How does a small protein grip an exposed β-strand? The strand's backbone offers hydrogen bonds to a partner that lines up beside it, but its side chains mix charged and oily groups, and water competes for every polar contact. That is the problem posed by this site on phosphatidylinositol-4-phosphate 5-kinase from an unclassified Campylobacter. All structures and binding effects here are computed rather than measured, and may be mistaken.

The target sequence, possibly a single domain: MIPYNEDYQIYGIKREFYPNGSLKSELSYKTGRPDGISREFYENGHVYEESRYKNGLETEKFVTFYPVDSIQIEGEKLNGNFVGSFKEYYENKQLENEANFNKNGKKRR

The starting 70-residue minibinder: MSEREEVRKLIEEYFEAVKNGKPEMSLEEFQMALAKKANKEVTVFQPEGSEDPEITEAIFLKVLDKLYPQ

This is the structural model for those sequences.
Amino acid sequence: MIPYNEDYQIYGIKREFYPNGSLKSELSYKTGRPDGISREFYENGHVYEESRYKNGLETEKFVTFYPVDSIQIEGEKLNGNFVGSFKEYYENKQLENEANFNKNGKKRR
Amino acid sequence: MSEREEVRKLIEEYFEAVKNGKPEMSLEEFQMALAKKANKEVTVFQPEGSEDPEITEAIFLKVLDKLYPQ
């Protein structure tokens, strides 16, 4: 068992809960920074957003959902910025918009 | 009994049961129940690898102070 104090609060999980008791968010921490999977939820318990952090910055897959569990936005991030393919969907799963971002997060023609 | 005292009693009773090896619910379920009882948004940071119930109880007593400032 490792004793807990402020000097050892660099690893763990931060959770938030709605007043109705349901989970609102969950974020993993390493070395005092966001690192790992992050999830945010609607009050109905369905996932609103899934993302990943590394050293405090969003990276890799980023996905948001409509309250009915269909994908709304999917893309990828690097160092907190969108990169590569970005897609946005209607609730019926048909593509609404798409874009491509360069490594500086600027939209490519 | 004030709302603060009611919530404090819930925290103390839960961690007493943890110390006796017979908690009625998981820690996550307790966090949900705490938010519902307080009818307030609750934020908790749970350190990795800590299983000392006195340390974890102290975390929740600090959460109590944030929910019901004196």
């Amino acid at each position: 068992m490792i004793p807990y104090n402020e000097d050892y609060q660099i690893y763990g999980i931060k959770r938030e809960f709605y007043p109705n008791g349901s989970l609102k968010s969950e974020l993993s921490y390493k070395t005092g920074r966001p690192d790992g999977i992050s999830r945010e939820f609607y009050e109905n318990g369905h996932v609103y957003e899934e993302s990943r952090y590394k050293n405090g910055l969003e990276t890799e897959k980023f996905v948001t959902f409509y309250p009915v569990d269909s994908i709304q936005i999917e893309g990828e991030k690097l160092n907190g910025n969108f990169v590569g393919s970005f897609k946005e969907y209607y609730e019926n799963k048909q593509l609404e918009n798409e874009a491509n971002f360069n490594k500086n997060g600027k939209k490519r023609r | 009994m004030s709302e603060r005292e009611e919530v404090r009693k819930l925290i103390e009773e839960y961690f007493e049961a943890v110390k006796n090896g017979k908690p009625e619910m998981s820690l996550e379920e307790f966090q949900m129940a705490l938010a519902k009882k307080a009818n307030k948004e609750v934020t908790v940071f749970q350190p990795e690898g800590s299983e000392d119930p006195e340390i974890t109880e102290a975390i929740f007593l600090k959460v109590l102070d944030k929910l019901y400032p004196q």

The binder's strand pairs with the target's through backbone hydrogen bonds, Val42 to Phe17, Val44 to Arg15 and Gln46 to Ile13, while its second helix covers target Phe17. Each variant is built on and compared with the current lead, initially this design. Swaps are always in the binder, and the residues they touch are the target's.

The first variant combines Gln31Leu, Glu41Ala, Phe45Glu and Gln46Tyr. Gln31 rests against Phe17, Glu41 forms a salt bridge with Lys24, Phe45 lies across Tyr11 through Lys14 and Tyr29, and Gln46 pairs with Ile13. Once these swaps are introduced, the predicted interaction weakens sharply. No reliable pose emerges. Replacing a well-surrounded ring with a charge is a plausible cause, though any of the swaps could contribute.

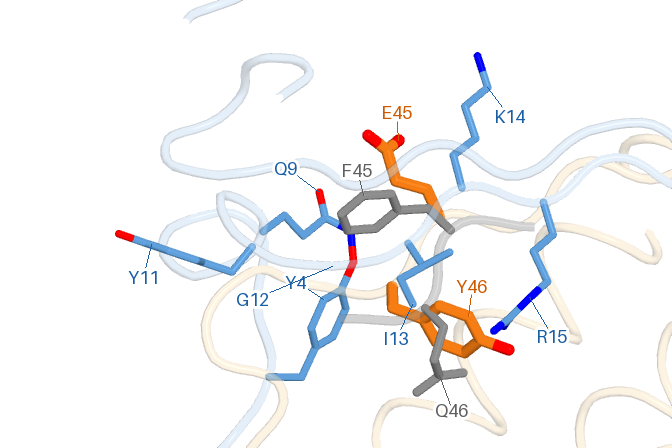
Phe45Glu and Gln46Tyr laid onto the earlier pose near target Tyr11 through Arg15, with old side chains gray, new ones orange and target residues blue. Only one of the repeated predictions is pictured each time, with dashes for its possible hydrogen bonds; a bond that most other predictions lack is treated as absent in the text.

Glu41Leu changes just the loop residue that bridges to Lys24. With it in place, predicted binding rises, and this becomes the current lead. Leu41 only grazes Glu16, Phe17, Pro19 and Lys24, but binder Thr43 gains a hydrogen bond to Glu16. Exposed salt bridges are often worth little, and removing a negative charge near Glu16 may help the strand settle.

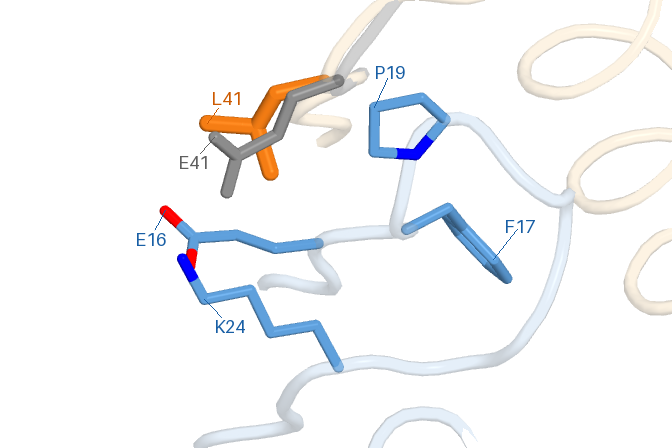
Glu41Leu with target Glu16, Phe17, Pro19 and Lys24.

Next come Met32Glu, Lys40Gln, Leu41Met and Glu48Pro. Met32 nestles against Phe17 and Gly21, loop residues 40 and 41 skim the area around Pro19, and Glu48 hydrogen-bonds to Tyr11 through its backbone. All told, this variant is predicted to bind much more weakly, with no dependable placement. Charging an oily contact could be costly, as could proline, which lacks a backbone NH.

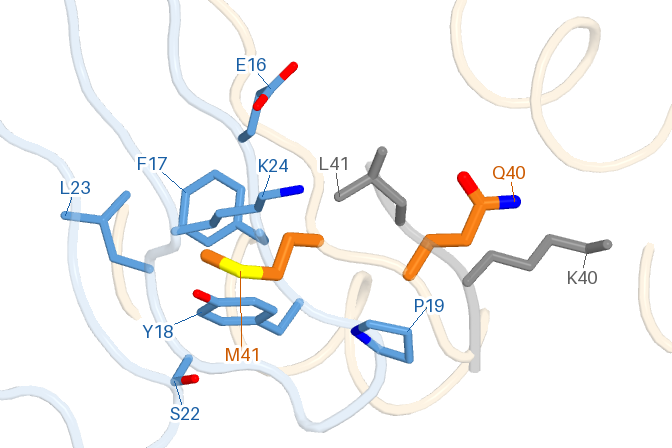
Leu41Met and Lys40Gln laid onto the earlier pose near target Glu16 through Pro19 and Lys24.

Glu28Asp, Gln31Glu, Lys36Tyr and Glu48Lys alter a light touch on Phe17 and Leu23, then contacts with Phe17, Asn20 and Tyr11, respectively. My read on this set: probably a large loss in predicted affinity. The binder has no convincing pose, so the cause stays unclear.

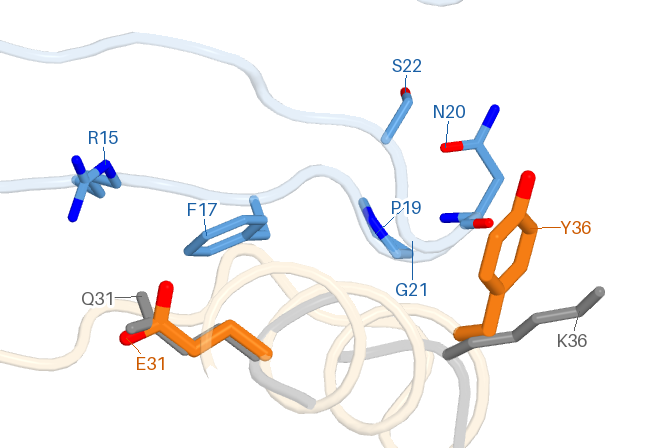
Lys36Tyr and Gln31Glu laid onto the earlier pose near target Arg15, Phe17 and Asn20.

Met32Leu exchanges one hydrophobic side chain for another where the helix meets Phe17 and Gly21. Looking at this swap, the predicted verdict is strongly unfavorable. Even this conservative change leaves the pose uncertain. Methionine's flexible, unbranched chain may fit beside the ring and the glycine in a way that forked leucine cannot.

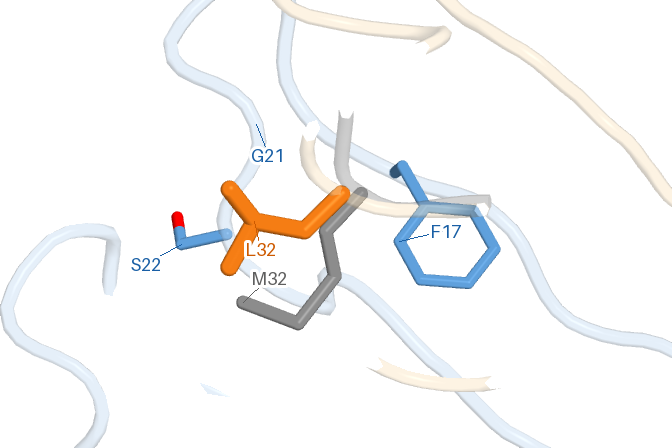
Met32Leu with target Phe17, Gly21 and Ser22.

Another variant carries Gln31Glu, Ala35Val, Gln46Tyr and Phe60Tyr. Gln31 and Ala35 both meet Phe17, Gln46 pairs with Ile13, and Phe60, in the third helix, has no lasting target contact. Once they are introduced, the modelled interaction weakens greatly. Val35 adds Pro19 and Gly21, and Tyr46 adds Arg15. Binder Leu41 settles against Glu16, but Met32 loses its packing with Phe17 and Thr43 with Glu16. Extra bulk may be displacing better contacts.

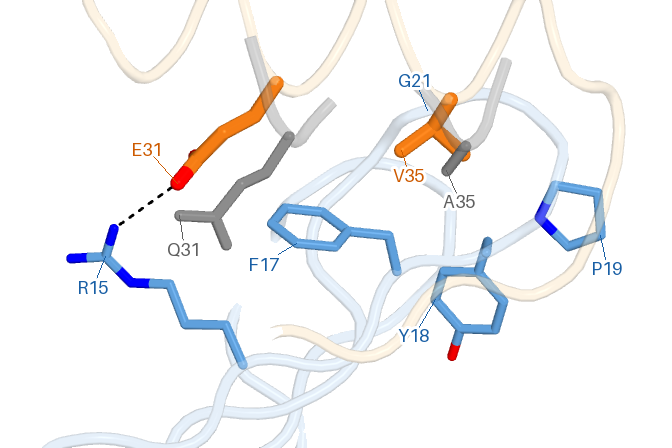
Ala35Val and Gln31Glu with target Arg15, Phe17, Pro19 and Gly21.

Asp52Ser changes a loop residue that sits clear of the target. With it in place, predicted binding stays about level. Serine makes no steady contact either, and the swap is not kept.

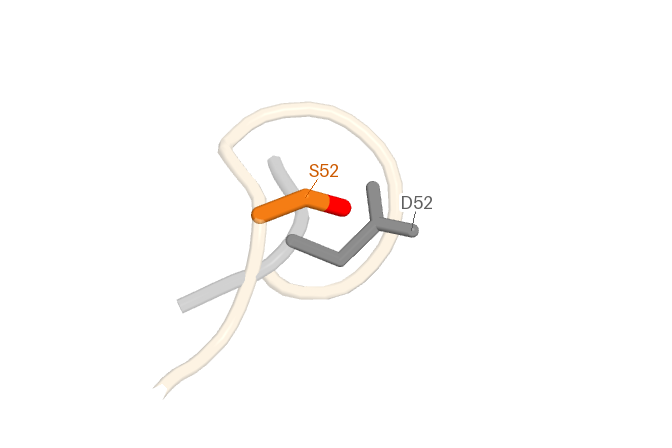
Asp52Ser, with no target residue close enough to draw.

Gln31Leu, Met32Gln, Leu41Pro and Phe45Glu revisit the helix contacts with Phe17, the loop near Lys24, and the ring that in the current lead touches Ile10, Gly12, Ile13, Lys14 and Tyr29. All told, the variant is expected to bind far more weakly. It finds no trustworthy pose, perhaps because two hydrophobic contacts turn polar at once.

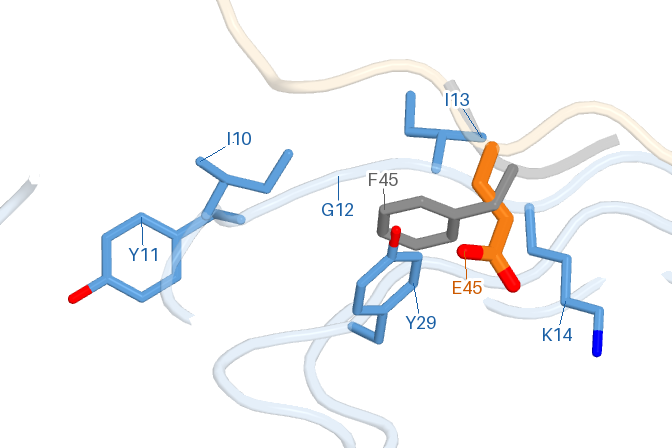
Phe45Glu with target Ile10 through Lys14 and Tyr29.

Lys40Leu joins Phe45Asn, Gln46Met and Pro47Ala. Lys40 brushes Phe17 through Pro19, Phe45 and Gln46 line the target strand, and Pro47 skims Tyr11 and Gly12. My read: probably a steep drop in computed affinity. The placement is unresolved. Small, polar asparagine would cover little of the ring's patch, though its effect isn't isolated.

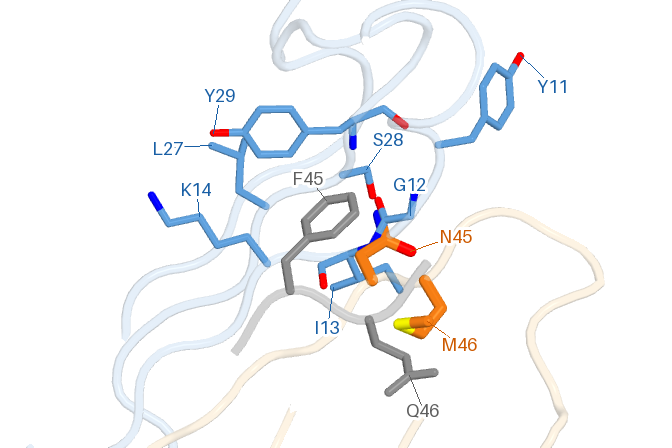
Phe45Asn and Gln46Met laid onto the earlier pose near target Tyr11 through Lys14 and Tyr29.

Val44Tyr enlarges the strand residue whose backbone pairs with Arg15. The predicted verdict is heavily unfavorable. That hydrogen bond survives, so the contacts don't explain the loss. Valine suits β-strands, and a large ring may disturb the binder's own packing.

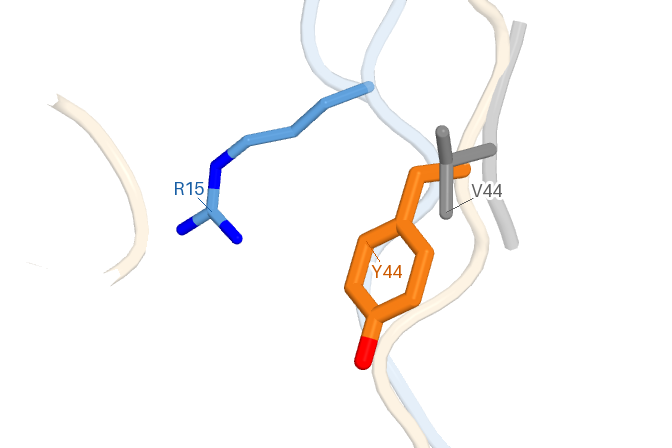
Val44Tyr with target Arg15.

Glu28Ile, Met32Glu, Val42Ile and Gln46Phe change two helix residues near Phe17 and the strand residues paired with Phe17 and Ile13. Once they are introduced, the predicted interaction weakens markedly. Both backbone bonds remain, Ile28 grazes Arg15 and Phe17, and Glu32 still meets Phe17 and Gly21. A carboxylate there may pay heavily for shedding water, though the other swaps could share the blame.

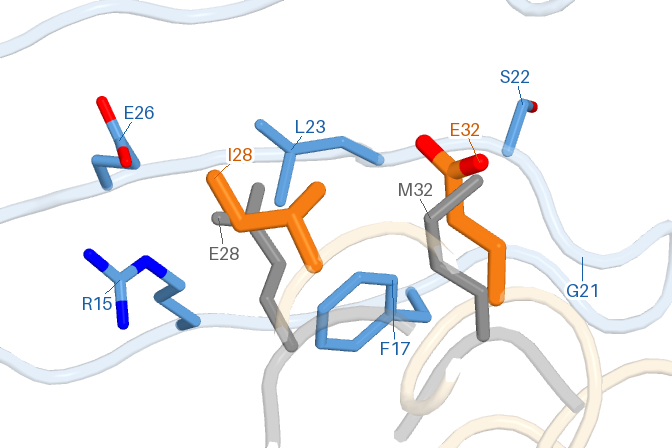
Met32Glu and Glu28Ile with target Arg15, Phe17, Gly21 and Leu23.

Gln31Glu now appears alone, on the helix against Phe17. With it in place, modelled binding holds roughly steady, and the current lead stays. Glutamate keeps the contact, suggesting that the shape these two residues share matters more than charge.

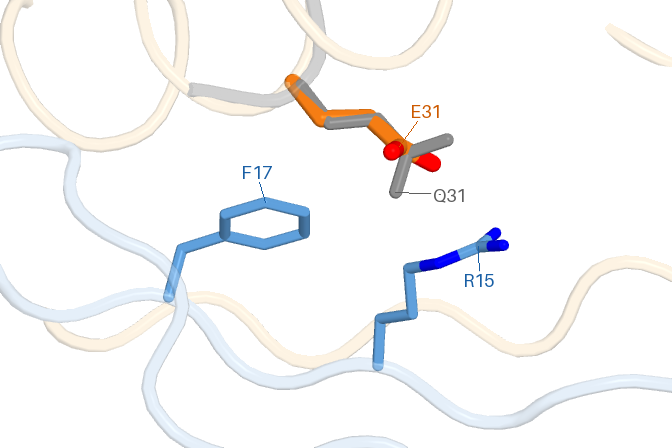
Gln31Glu with target Arg15 and Phe17.

Glu28Val and Lys40Glu change light contacts around Phe17. With them come Val42Ala, which pairs with Phe17, and Thr43Ile, where threonine touches Lys14 and hydrogen-bonds to Glu16. All told, this variant is predicted to bind far more weakly, without a settled pose. Isoleucine has no hydroxyl to offer Glu16, and alanine favors strands less than valine does, so either might contribute.

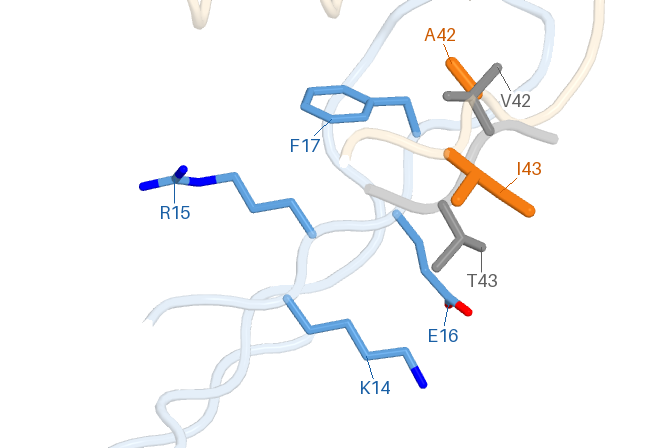
Thr43Ile and Val42Ala laid onto the earlier pose near target Lys14 through Phe17.

Gln31Glu, Asn39Asp, Leu41Ala and Phe45Ile alter the Phe17 contact, two loop residues that brush Pro19, and the ring beside Gly12 and Tyr29. My read: probably a major loss in predicted affinity. No credible pose is found. Gln31Glu is tolerated alone, which points toward the others; isoleucine, though oily, lacks phenylalanine's flat face.

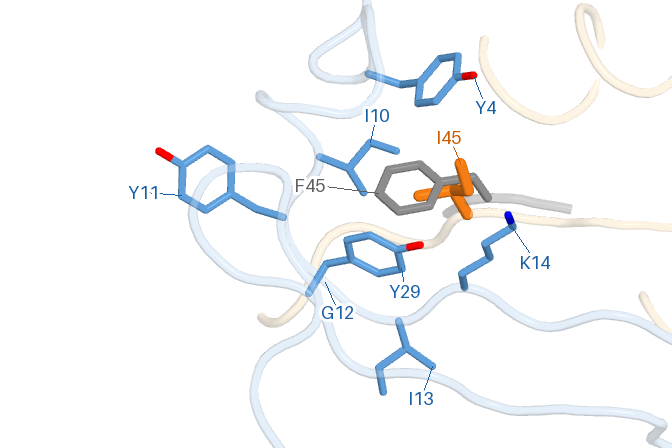
Phe45Ile with target Ile10 through Lys14 and Tyr29.

Gln46Glu adds a charge to the strand residue paired with Ile13. The predicted verdict is neutral, so the current lead stands. Glu46 keeps the backbone bond and forms a salt bridge with Arg15, whose benefit may be offset by the water both charges give up.

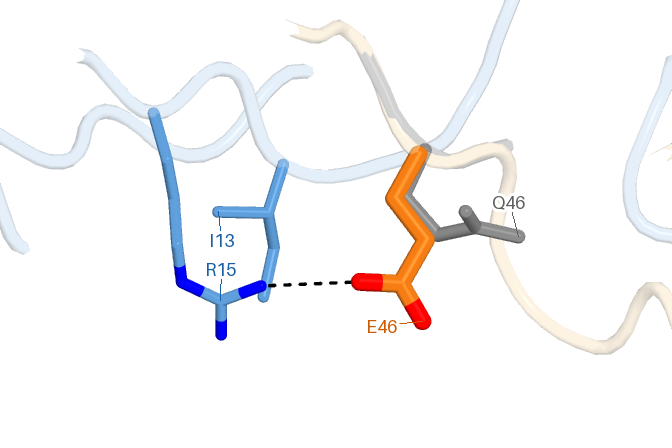
Gln46Glu with target Ile13 and Arg15.

Glu6Lys reverses a charge in the first helix, away from the interface. Once it is introduced, the computed interaction persists essentially unaltered. Lysine doesn't engage the target either, and the swap is set aside.

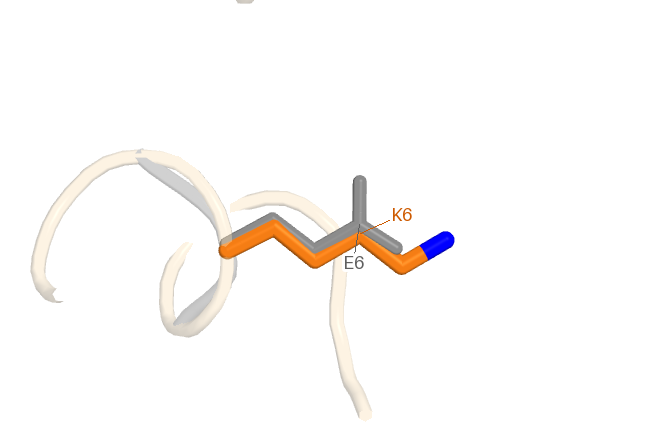
Glu6Lys, with the old binder laid onto the new pose and no target residue close enough to draw.

Glu6Lys, Gln31Glu and Gln46Glu return together with Phe60His. Gln31 touches Phe17 and Gln46 pairs with Ile13, while Glu6 and Phe60 have no stable target contacts. With all four in place, predicted binding rises, making this the current lead. Glu31 and Glu46 keep those contacts, though the Arg15 salt bridge is absent, and binder Val42 now also rests against Phe17. Three of the swaps are neutral alone and Phe60His has no separate test, so the gain could come from His60 or from the combination.

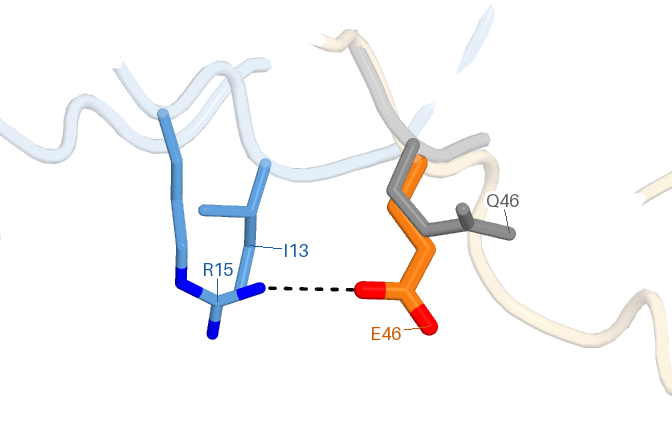
Gln46Glu with target Ile13 and Arg15.

Glu31Gln and Glu46Gln restore the amides at the Phe17 and Ile13 contacts. Alongside are Lys37Arg, which is off the interface, and Leu41Pro, where leucine now leans on Lys24. All told, the variant is expected to bind much more weakly. The glutamines hold their contacts, but Pro41 meets Pro19 instead, binder Thr43 loses its hydrogen bond to Glu16, and binder Glu28 sits near the like-charged target Glu26. Proline may distort the entry to the strand, though it isn't tested alone.

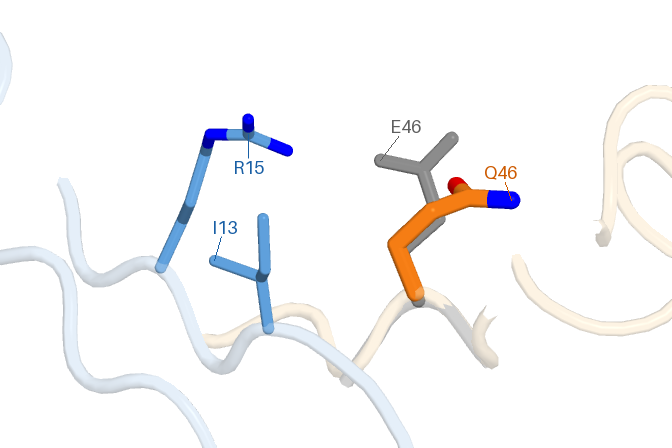
Glu46Gln with target Ile13 and Arg15.

Leu10Phe enlarges a first-helix residue with no persistent target contact. My read: probably no real difference in predicted affinity. The ring also stays off the interface, and the swap is not kept.

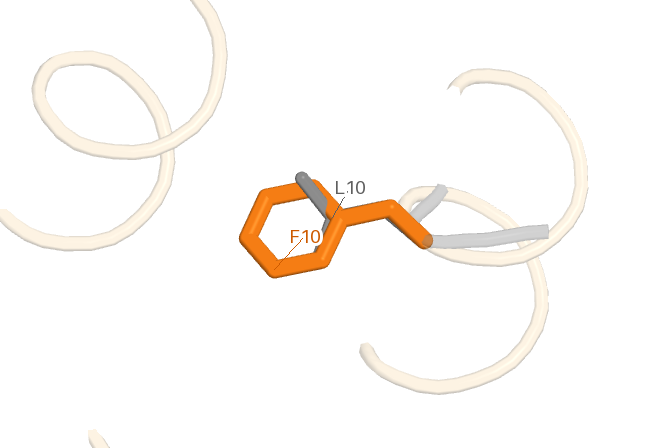
Leu10Phe, with no target residue close enough to draw.

The best design overall carries Glu6Lys, Gln31Glu, Glu41Leu, Gln46Glu and Phe60His. It is predicted to bind far better than the start, with a confidently modelled interface.

Its sequence: MSEREKVRKLIEEYFEAVKNGKPEMSLEEFEMALAKKANKLVTVFEPEGSEDPEITEAIHLKVLDKLYPQ

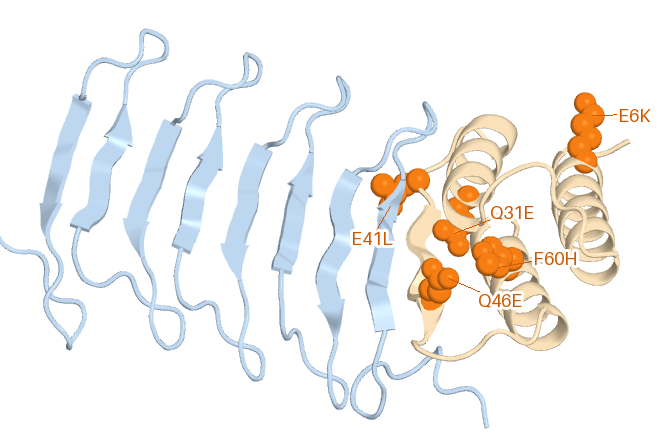
The final complex, with the target pale blue, the binder pale orange and side chains that differ from the start as orange spheres.

The predictions favor a binder that extends the target's sheet, with binder positions 42, 44, 46 and 48 bonding through their backbones to target Phe17, Arg15, Ile13 and Tyr11. Along that strand they favor valine at 44, threonine's hydroxyl at 43 for target Glu16, and phenylalanine at 45 across the patch around target Gly12 and Tyr29. The evidence for 43 and 45 comes only from combined swaps.

Above the strand, target Phe17 appears best covered by binder Met32, a small Ala35, Val42 and either glutamine or glutamate at 31, with Lys36 reaching target Asn20. Leucine at binder position 41 is preferred to the original glutamate, despite the lost salt bridge. The clearest things to avoid are leucine at 32 and tyrosine at 44, each a large predicted loss alone. Polar residues at 32, proline at 41 and any replacement of Phe45 are also suspect, while an added salt bridge at 46 brings no predicted gain by itself.